The starting design was a nanobody (VHH) with no settled position on its target, a YdhG-like domain-containing protein from Microbacteriaceae. Its placement was too uncertain for any contacts to be assigned. All structures and binding effects described here were computed, and none was measured.

Target sequence: MTRAEVDRYLSELDHPQAGTLAELCAIVRAADPRVQETIKWNAPSFFIAEHFATTGLSPRGQLRLVLHTGAKKLSEPLVVTVAGADGLLEWKGTDRAVVIVRDAEQLEGIREALGGVLRQWIAQTQPAP

Starting nanobody: QVQLVETGGGLVQPGGSLRLSCTASGFTLRDYGSRWVRQAPGKGLEWLSGIPAFTRFATYADSVKGRFTISRDNAKNTLYLQMNSLQPDDTAVYFCAADNFGFEDILDGAEGKEYWGQGTQVTVSS

Predicted complex (target, then binder):
Amino acid sequence: MTRAEVDRYLSELDHPQAGTLAELCAIVRAADPRVQETIKWNAPSFFIAEHFATTGLSPRGQLRLVLHTGAKKLSEPLVVTVAGADGLLEWKGTDRAVVIVRDAEQLEGIREALGGVLRQWIAQTQPAP
Amino acid sequence: QVQLVETGGGLVQPGGSLRLSCTASGFTLRDYGSRWVRQAPGKGLEWLSGIPAFTRFATYADSVKGRFTISRDNAKNTLYLQMNSLQPDDTAVYFCAADNFGFEDILDGAEGKEYWGQGTQVTVSS
Repeated sequence: MTRAEVDRYLSELDHPQAGTLAELCAIVRAADPRVQETIKWNAPSFFIAEHFATTGLSPRGQLRLVLHTGAKKLSEPLVVTVAGADGLLEWKGTDRAVVIVRDAEQLEGIREALGGVLRQWIAQTQPAP
Repeated sequence: QVQLVETGGGLVQPGGSLRLSCTASGFTLRDYGSRWVRQAPGKGLEWLSGIPAFTRFATYADSVKGRFTISRDNAKNTLYLQMNSLQPDDTAVYFCAADNFGFEDILDGAEGKEYWGQGTQVTVSS
């Protein structure tokens, strides 16, 4: 049901990056079979127990993926450590980072690295399976 | 100066229809998530419908699904709510609201902008 809402959102999106966003959503969805999705924060957002990855579009056409630990700030923030992702992440604290997605070609080039990042993020931020 | 201004409220008989308008000034409505919310006498706020930025993707509360239709006219910078099959329990003050909550709220609790209109009264009565 929430997958159907994201699919409908993407089909009705009037933005130059709509196709690239659809591919980004597919990559996040594929990171773990437990991943669920919904529209939150005005965009596709992904969770298992808590939201951990949220997409965003700007008026200027920039597409971003925010990796995070949920909306609620913790009194002791997690320290998330990611290997094999030099240059991919812009860290905004110990428990949040941003991936800038410029276009579909660049996204395809980082697909495997991004999958690895997502699996490491999930392992550190969500309950064990 | 930033404003949202609702119009189109009034008195209508049960089964009737009304169309509410909400015109934004001082910002571009397309760049914000937009929504309609109502408050019935003695009750809290009830979210009715919304449209995210950059899309015509509309969502509805179960209580109004099939009867109400939200739309946004980007050229007129205006949000609409078409209300059909109105019943007495739809009587409320109706507000439009817009927000750009997103990355900044997730990243560190930085403040997005949220704007509310003054509300317009809808009364459904014989």

Each mutant was made from, and compared with, the best design at that point, called the parent. Residues are numbered sequentially along each chain, without an antibody numbering scheme.

## Thr55→Lys

Thr55→Lys, in the binder's CDR2, was disfavored by the calculation. It replaced a small polar side chain with a long, positively charged one. Neither version could be placed reliably on the target, so no contact explained the loss, and the starting design remained the parent.

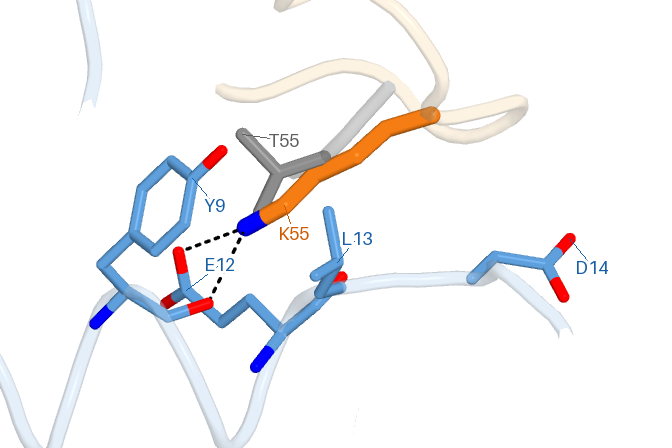
Binder Thr55→Lys beside target Tyr9, Glu12, Leu13 and Asp14, with the old side chain gray, the new one orange and target residues blue. Only one of the repeated predictions is pictured each time, with dashes for its possible hydrogen bonds; the text counts only contacts that most of the models share.

## Ile106→Trp

In CDR3, Ile106→Trp left predicted affinity about the same. The indole ring offered more surface to bury, but the binding mode stayed uncertain, and Ile106 was retained.

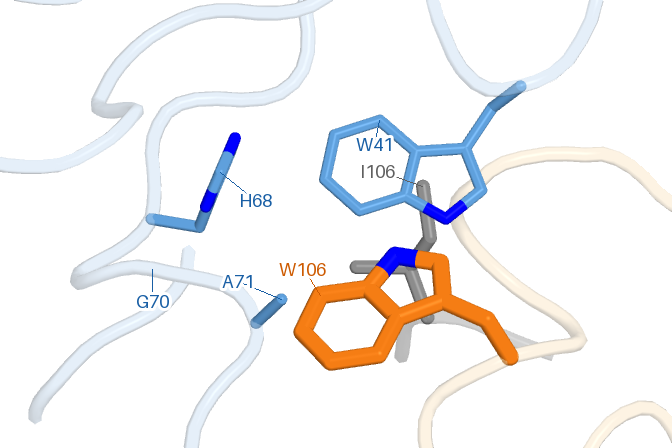
Binder Ile106→Trp near target Trp41, His68, Gly70 and Ala71, with the parent superimposed on the mutant's pose.

## Arg30→His and Phe57→Glu

The mutant combining Arg30→His in CDR1 with Phe57→Glu in CDR2 came out behind in the prediction and was dropped. The pair made the loops more negative and removed a hydrophobic ring. Without a dependable structure, this mutant alone could not show which change mattered.

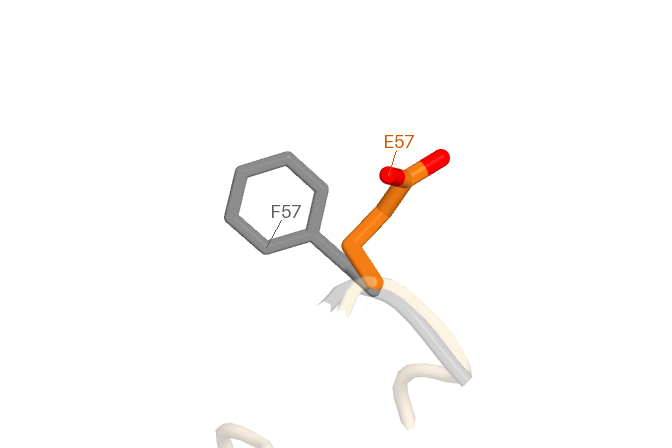
Binder Phe57→Glu, with the parent overlaid on the mutant's pose and no target residue near enough to draw.

## Arg30→His

On its own, Arg30→His made no appreciable difference to predicted binding and was not kept. The nanobody's position was still unresolved, and in that setting a shorter, mostly uncharged side chain appeared to be tolerated.

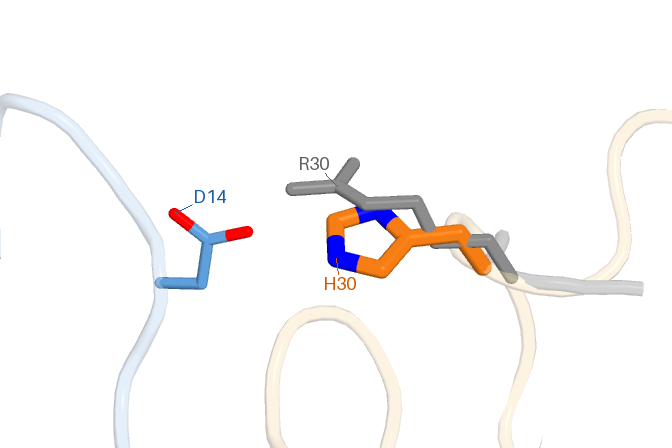
Binder Arg30→His beside target Asp14.

## Phe57→Glu

Phe57→Glu alone was predicted to impair binding, which made it the likely cause of the double mutant's loss. No trustworthy contacts were available, though the result suggested that a carboxylate was a poor substitute for the phenyl ring. Phe57 stayed.

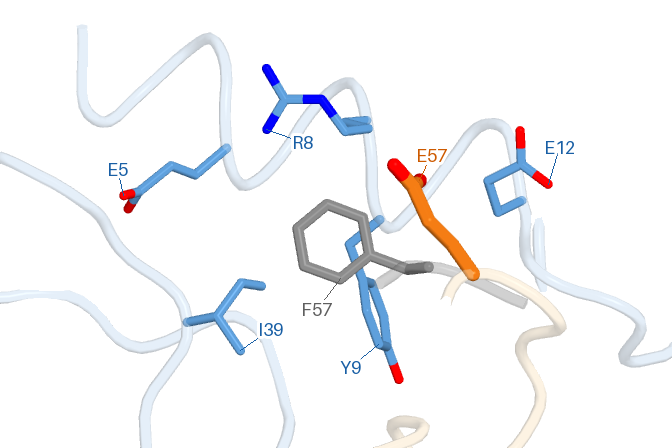
Binder Phe57→Glu among target Glu5, Arg8, Tyr9, Glu12 and Ile39.

## Gly109→Leu

The predicted effect of Gly109→Leu in CDR3 was roughly neutral. Leucine adds hydrophobic bulk and restricts the backbone, but the nanobody still found no well-defined site, and the mutation was set aside.

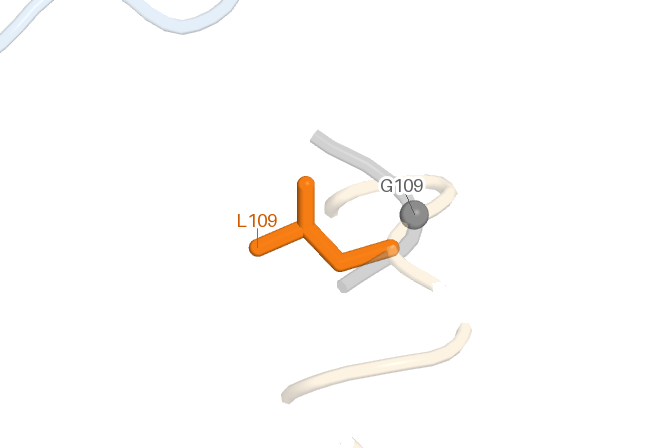
Binder Gly109→Leu, with the parent laid over the mutant's pose and no target residue within drawing range.

## Arg30→Ile and Phe57→Trp

Predicted affinity decreased when Arg30→Ile in CDR1 was paired with Phe57→Trp in CDR2. Losing the charge, enlarging the ring or both could have been responsible, and the modelled complexes were too uncertain to tell. Neither mutation was carried forward.

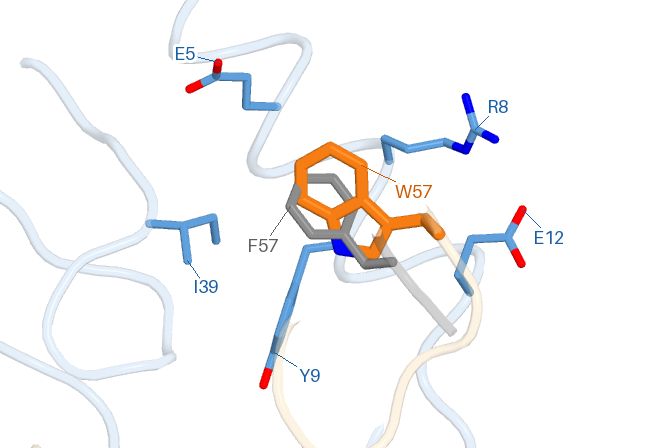
Binder Phe57→Trp with target Glu5, Arg8, Tyr9, Glu12 and Ile39.

## Phe54→Glu and Phe57→Leu

The calculation disfavored Phe54→Glu together with Phe57→Leu, and the parent was unchanged. CDR2 lost two aromatic rings, one to a charged group and one to a smaller aliphatic group. There was no reliable placement to explain the result, and the two effects could not be separated.

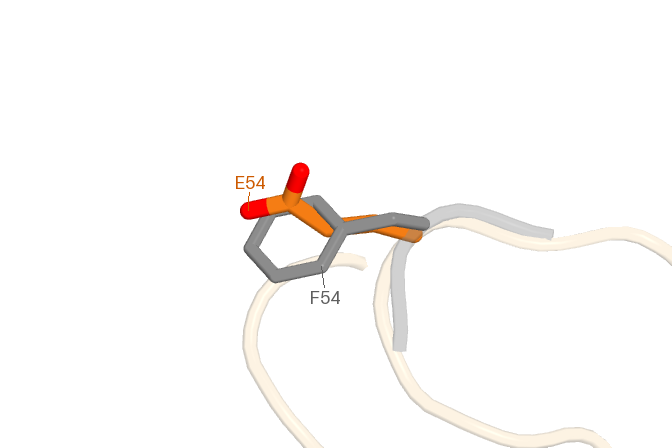
Binder Phe54→Glu, with the parent superimposed on the mutant's pose and no target residue close enough to show.

## Thr55→Leu and Ala58→Met

Thr55→Leu with Ala58→Met, both in CDR2, had a negative predicted effect and was discarded. Both side chains became larger and more hydrophobic, yet the binding mode remained undefined. Extra nonpolar surface was evidently not enough in itself.

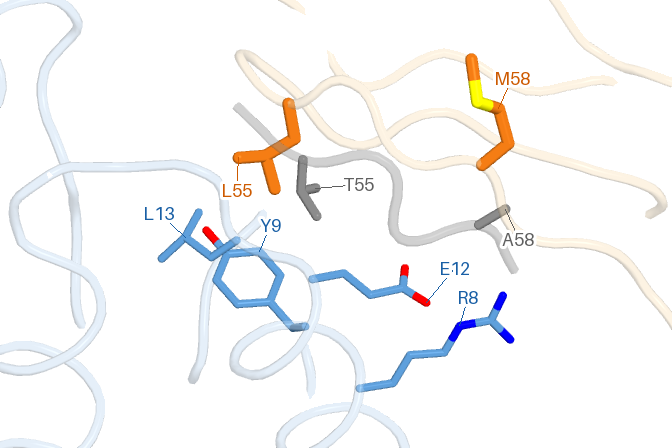
Binder Thr55→Leu and Ala58→Met near target Arg8, Tyr9, Glu12 and Leu13.

## Asp31→Trp and Ile106→Val

The mutant carrying Asp31→Trp in CDR1 and Ile106→Val in CDR3 came out about level with the parent in the prediction. One mutation traded an acid for a large ring, and the other trimmed a methyl group. With the interface still unclear, two small effects could not be told from two opposing ones. Neither mutation was kept.

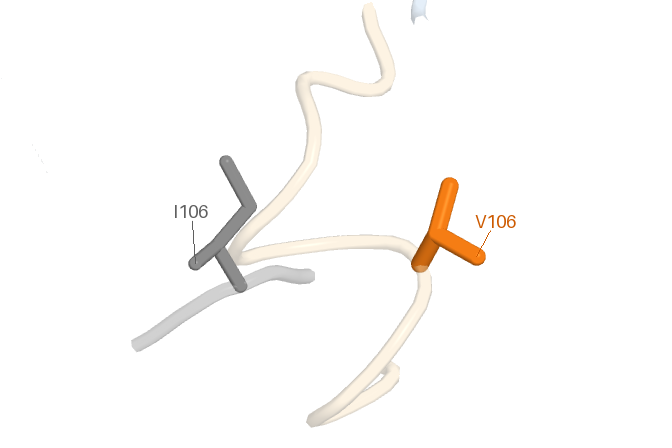
Binder Ile106→Val, with the parent overlaid on the mutant's pose and no target residue near enough to appear.

## Phe54→Tyr

Phe54→Tyr in CDR2 left predicted binding essentially unchanged. Unlike the parent, however, this mutant had an interpretable interface. Binder Tyr54 formed a backbone-to-backbone hydrogen bond with target Asp14 and rested against target His15 and Leu57. The clearer placement brought no predicted advantage, so the starting design remained the parent.

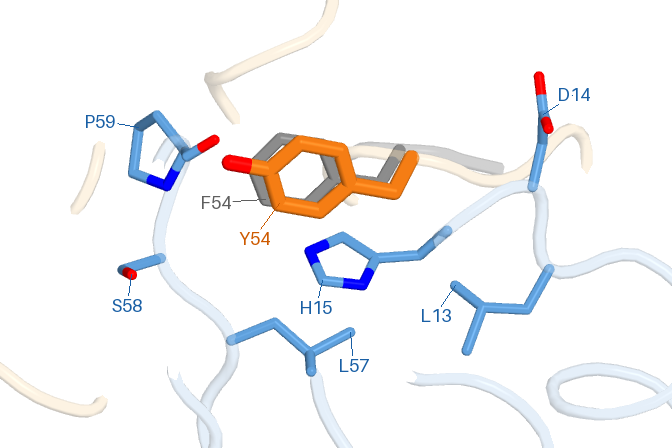
Binder Phe54→Tyr among target Leu13, Asp14, His15, Leu57, Ser58 and Pro59.

## Phe103→Ile

Phe103→Ile in CDR3 was predicted to improve binding, and this mutant became the parent. Whereas Phe103 had no assignable contacts, Ile103 sat against target Thr54, Gly56, Arg64 and Val66, all on strands. A compact, branched side chain may have fitted this patch of sheet better than a broad, rigid ring, although the old complex was too uncertain to confirm that.

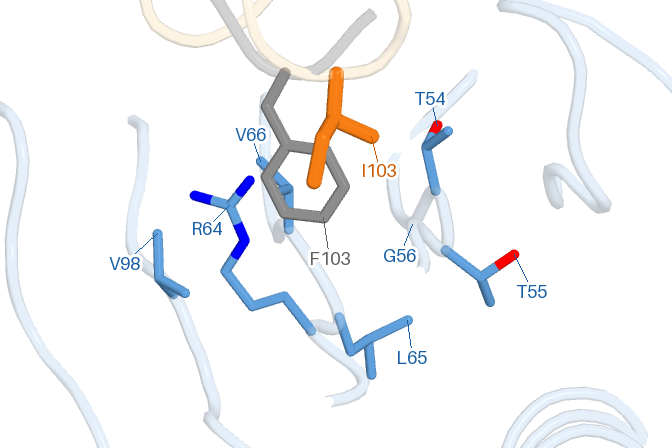
Binder Phe103→Ile with target residues including Thr54, Gly56, Arg64 and Val66.

## Asp31→Met

With Asp31→Met in CDR1, predicted affinity decreased. Both side chains lay against target Pro59, and the differences appeared elsewhere. Binder Asp99 and the backbone of binder Phe101 gained hydrogen bonds to target Asn42, while binder Phe54 lost contact with target Leu57 and Ser58. The lost packing may have outweighed the new hydrogen bonds. Asp31 was retained.

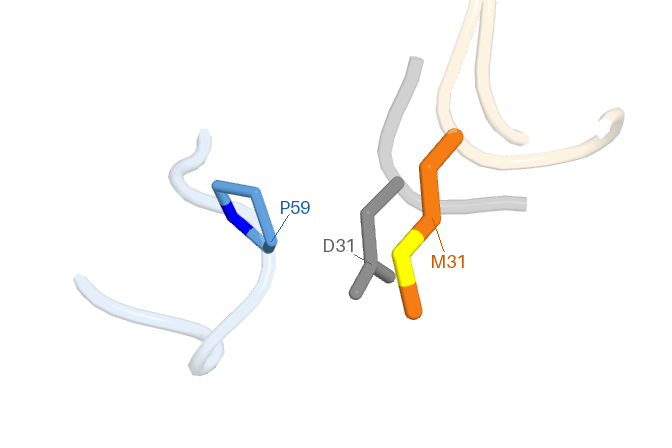
Binder Asp31→Met beside target Pro59.

## Pro52→Gln

Pro52→Gln in CDR2 came out behind in the prediction and was not adopted. Binder Pro52 had nestled against target Tyr9 and Asn42, whereas the glutamine mutant could no longer be positioned with confidence. A flexible, polar amide may have been ill suited to the tyrosine ring, or unable to support the loop shape that proline had held.

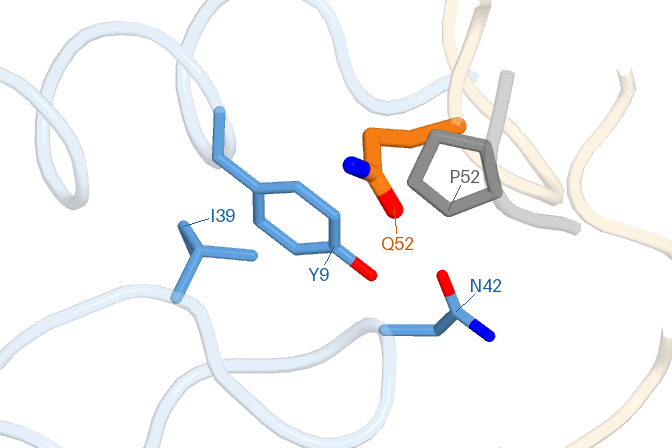
Binder Pro52→Gln near target Tyr9, Ile39 and Asn42.

## Arg56→Thr

Arg56→Thr in CDR2 was favored by the calculation and joined Ile103 in the parent. Binder Arg56 had engaged target Glu12 only through a hydrogen bond between their backbones. Thr56 preserved that bond and added one to Glu12, while neighboring binder Thr55 lost its hydrogen bond to the Glu12 backbone. Arginine might seem the natural partner for glutamate, but it had formed no salt bridge, and the short hydroxyl side chain was probably better placed to reach this helix residue.

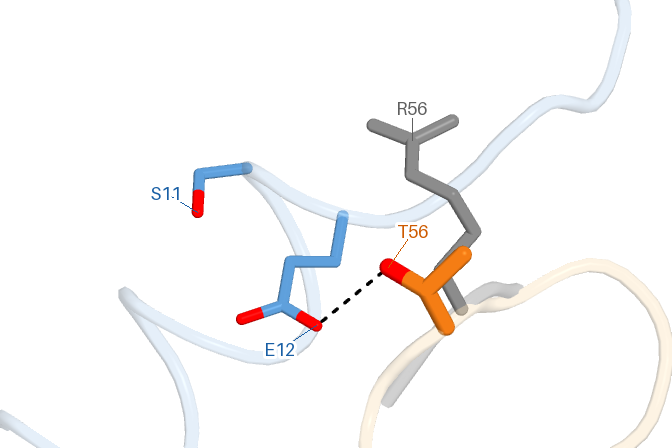
Binder Arg56→Thr beside target Ser11 and Glu12.

## Pro52→Ile and Phe54→Tyr

Combining Pro52→Ile and Phe54→Tyr in CDR2 increased predicted affinity, and both were carried forward. Binder Ile52 touched target Tyr9 and Asn42, as proline had. Binder Tyr54 kept the backbone hydrogen bond with target Asp14 and the packing against target His15, Leu57 and Pro59, but no longer contacted target Ser58.

These contacts did not readily explain the gain. Isoleucine, unlike glutamine, kept position 52 nonpolar and may have filled the space better than proline. Tyr54 had been neutral alone, but in a different parent, so neither mutation could be given the credit.

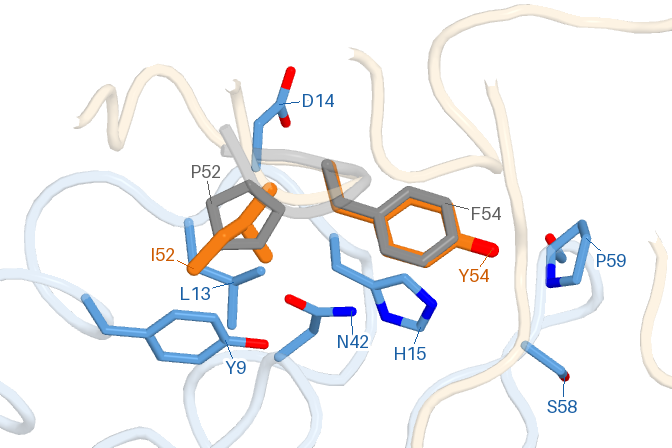
Binder Pro52→Ile and Phe54→Tyr with target residues including Tyr9, Asp14, His15, Asn42, Ser58 and Pro59.

## Tyr54→Arg and Asp105→Ser

Tyr54→Arg in CDR2 together with Asp105→Ser in CDR3 had a strongly negative predicted effect, and both were rejected. In the parent, Tyr54 had engaged target Asp14, His15, Leu57 and Pro59, while binder Asp105 only grazed target Trp41. The mutant had no dependable binding mode. Replacing a well-packed ring with a flexible, charged chain was the more plausible cause, but neither mutation was tested alone.

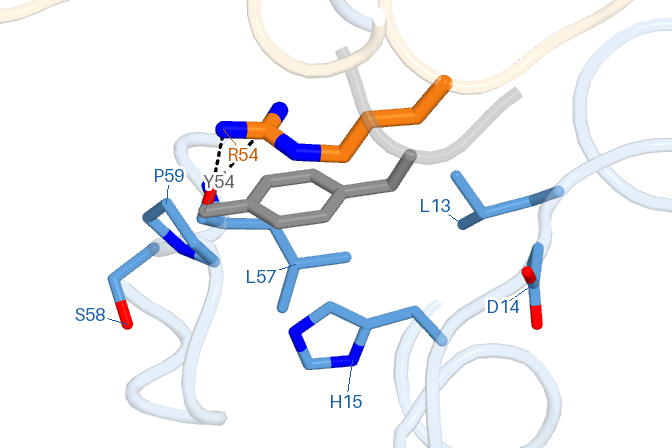
Binder Tyr54→Arg among target Leu13, Asp14, His15, Leu57, Ser58 and Pro59.

## The resulting design and its interface

The best design carried Pro52→Ile, Phe54→Tyr, Arg56→Thr and Phe103→Ile. It came out far ahead of the starting nanobody in the prediction, and its interface was modelled with confidence.

Final nanobody: QVQLVETGGGLVQPGGSLRLSCTASGFTLRDYGSRWVRQAPGKGLEWLSGIIAYTTFATYADSVKGRFTISRDNAKNTLYLQMNSLQPDDTAVYFCAADNFGIEDILDGAEGKEYWGQGTQVTVSS

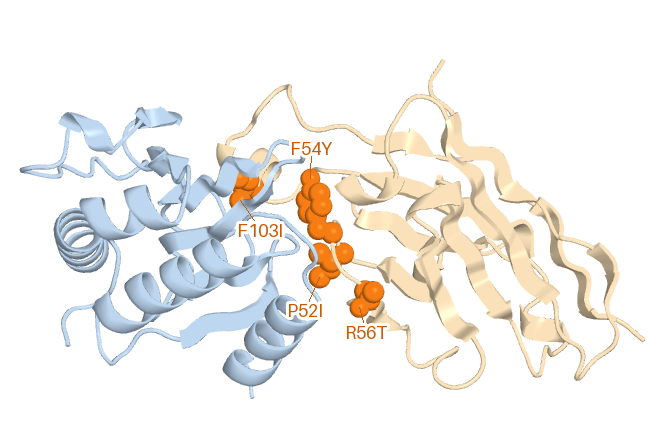
The whole final complex, with the target pale blue, the binder pale orange and the side chains that differ from the start as orange spheres.

The predictions favored a binder that laid CDR2 along the target helix bearing Arg8, Tyr9 and Glu12 and the loop after it. The preferred CDR2 had a nonpolar side chain at 52 against target Tyr9, an aromatic ring at 54 against target His15, Leu57 and Pro59, and a small hydrogen-bonding residue at 56 for target Glu12. Binder Thr55 rested on target Tyr9, Glu12 and Leu13, and binder Phe57 on target Arg8, Tyr9 and Ile39. Backbone hydrogen bonds from binder positions 54, 56, 57 and 58 suggested that loop shape mattered alongside side-chain chemistry.

On the target's strands, the predictions favored branched aliphatic residues in CDR3, most clearly isoleucine over phenylalanine at 103. Binder Ile103, Ile106 and Leu107 converged on target Val66, with Ile106 also reaching target Trp41, Thr54 and His68, and Leu107 reaching target Lys92 and Val98. Salt bridges joined binder Glu104 to target Arg64 and binder Arg30 to target Asp14, though no mutant showed either to be necessary.

The calculation argued against lysine at binder position 55, glutamate at 57, glutamine at 52 and methionine at 31. Every mutant that replaced Phe57 or put a charge at 54 also came out behind, although most carried a second mutation. Overall, the predictions favored uncharged side chains at the CDR2 contact positions, with both aromatic rings intact, and compact hydrophobic side chains where CDR3 met the sheet.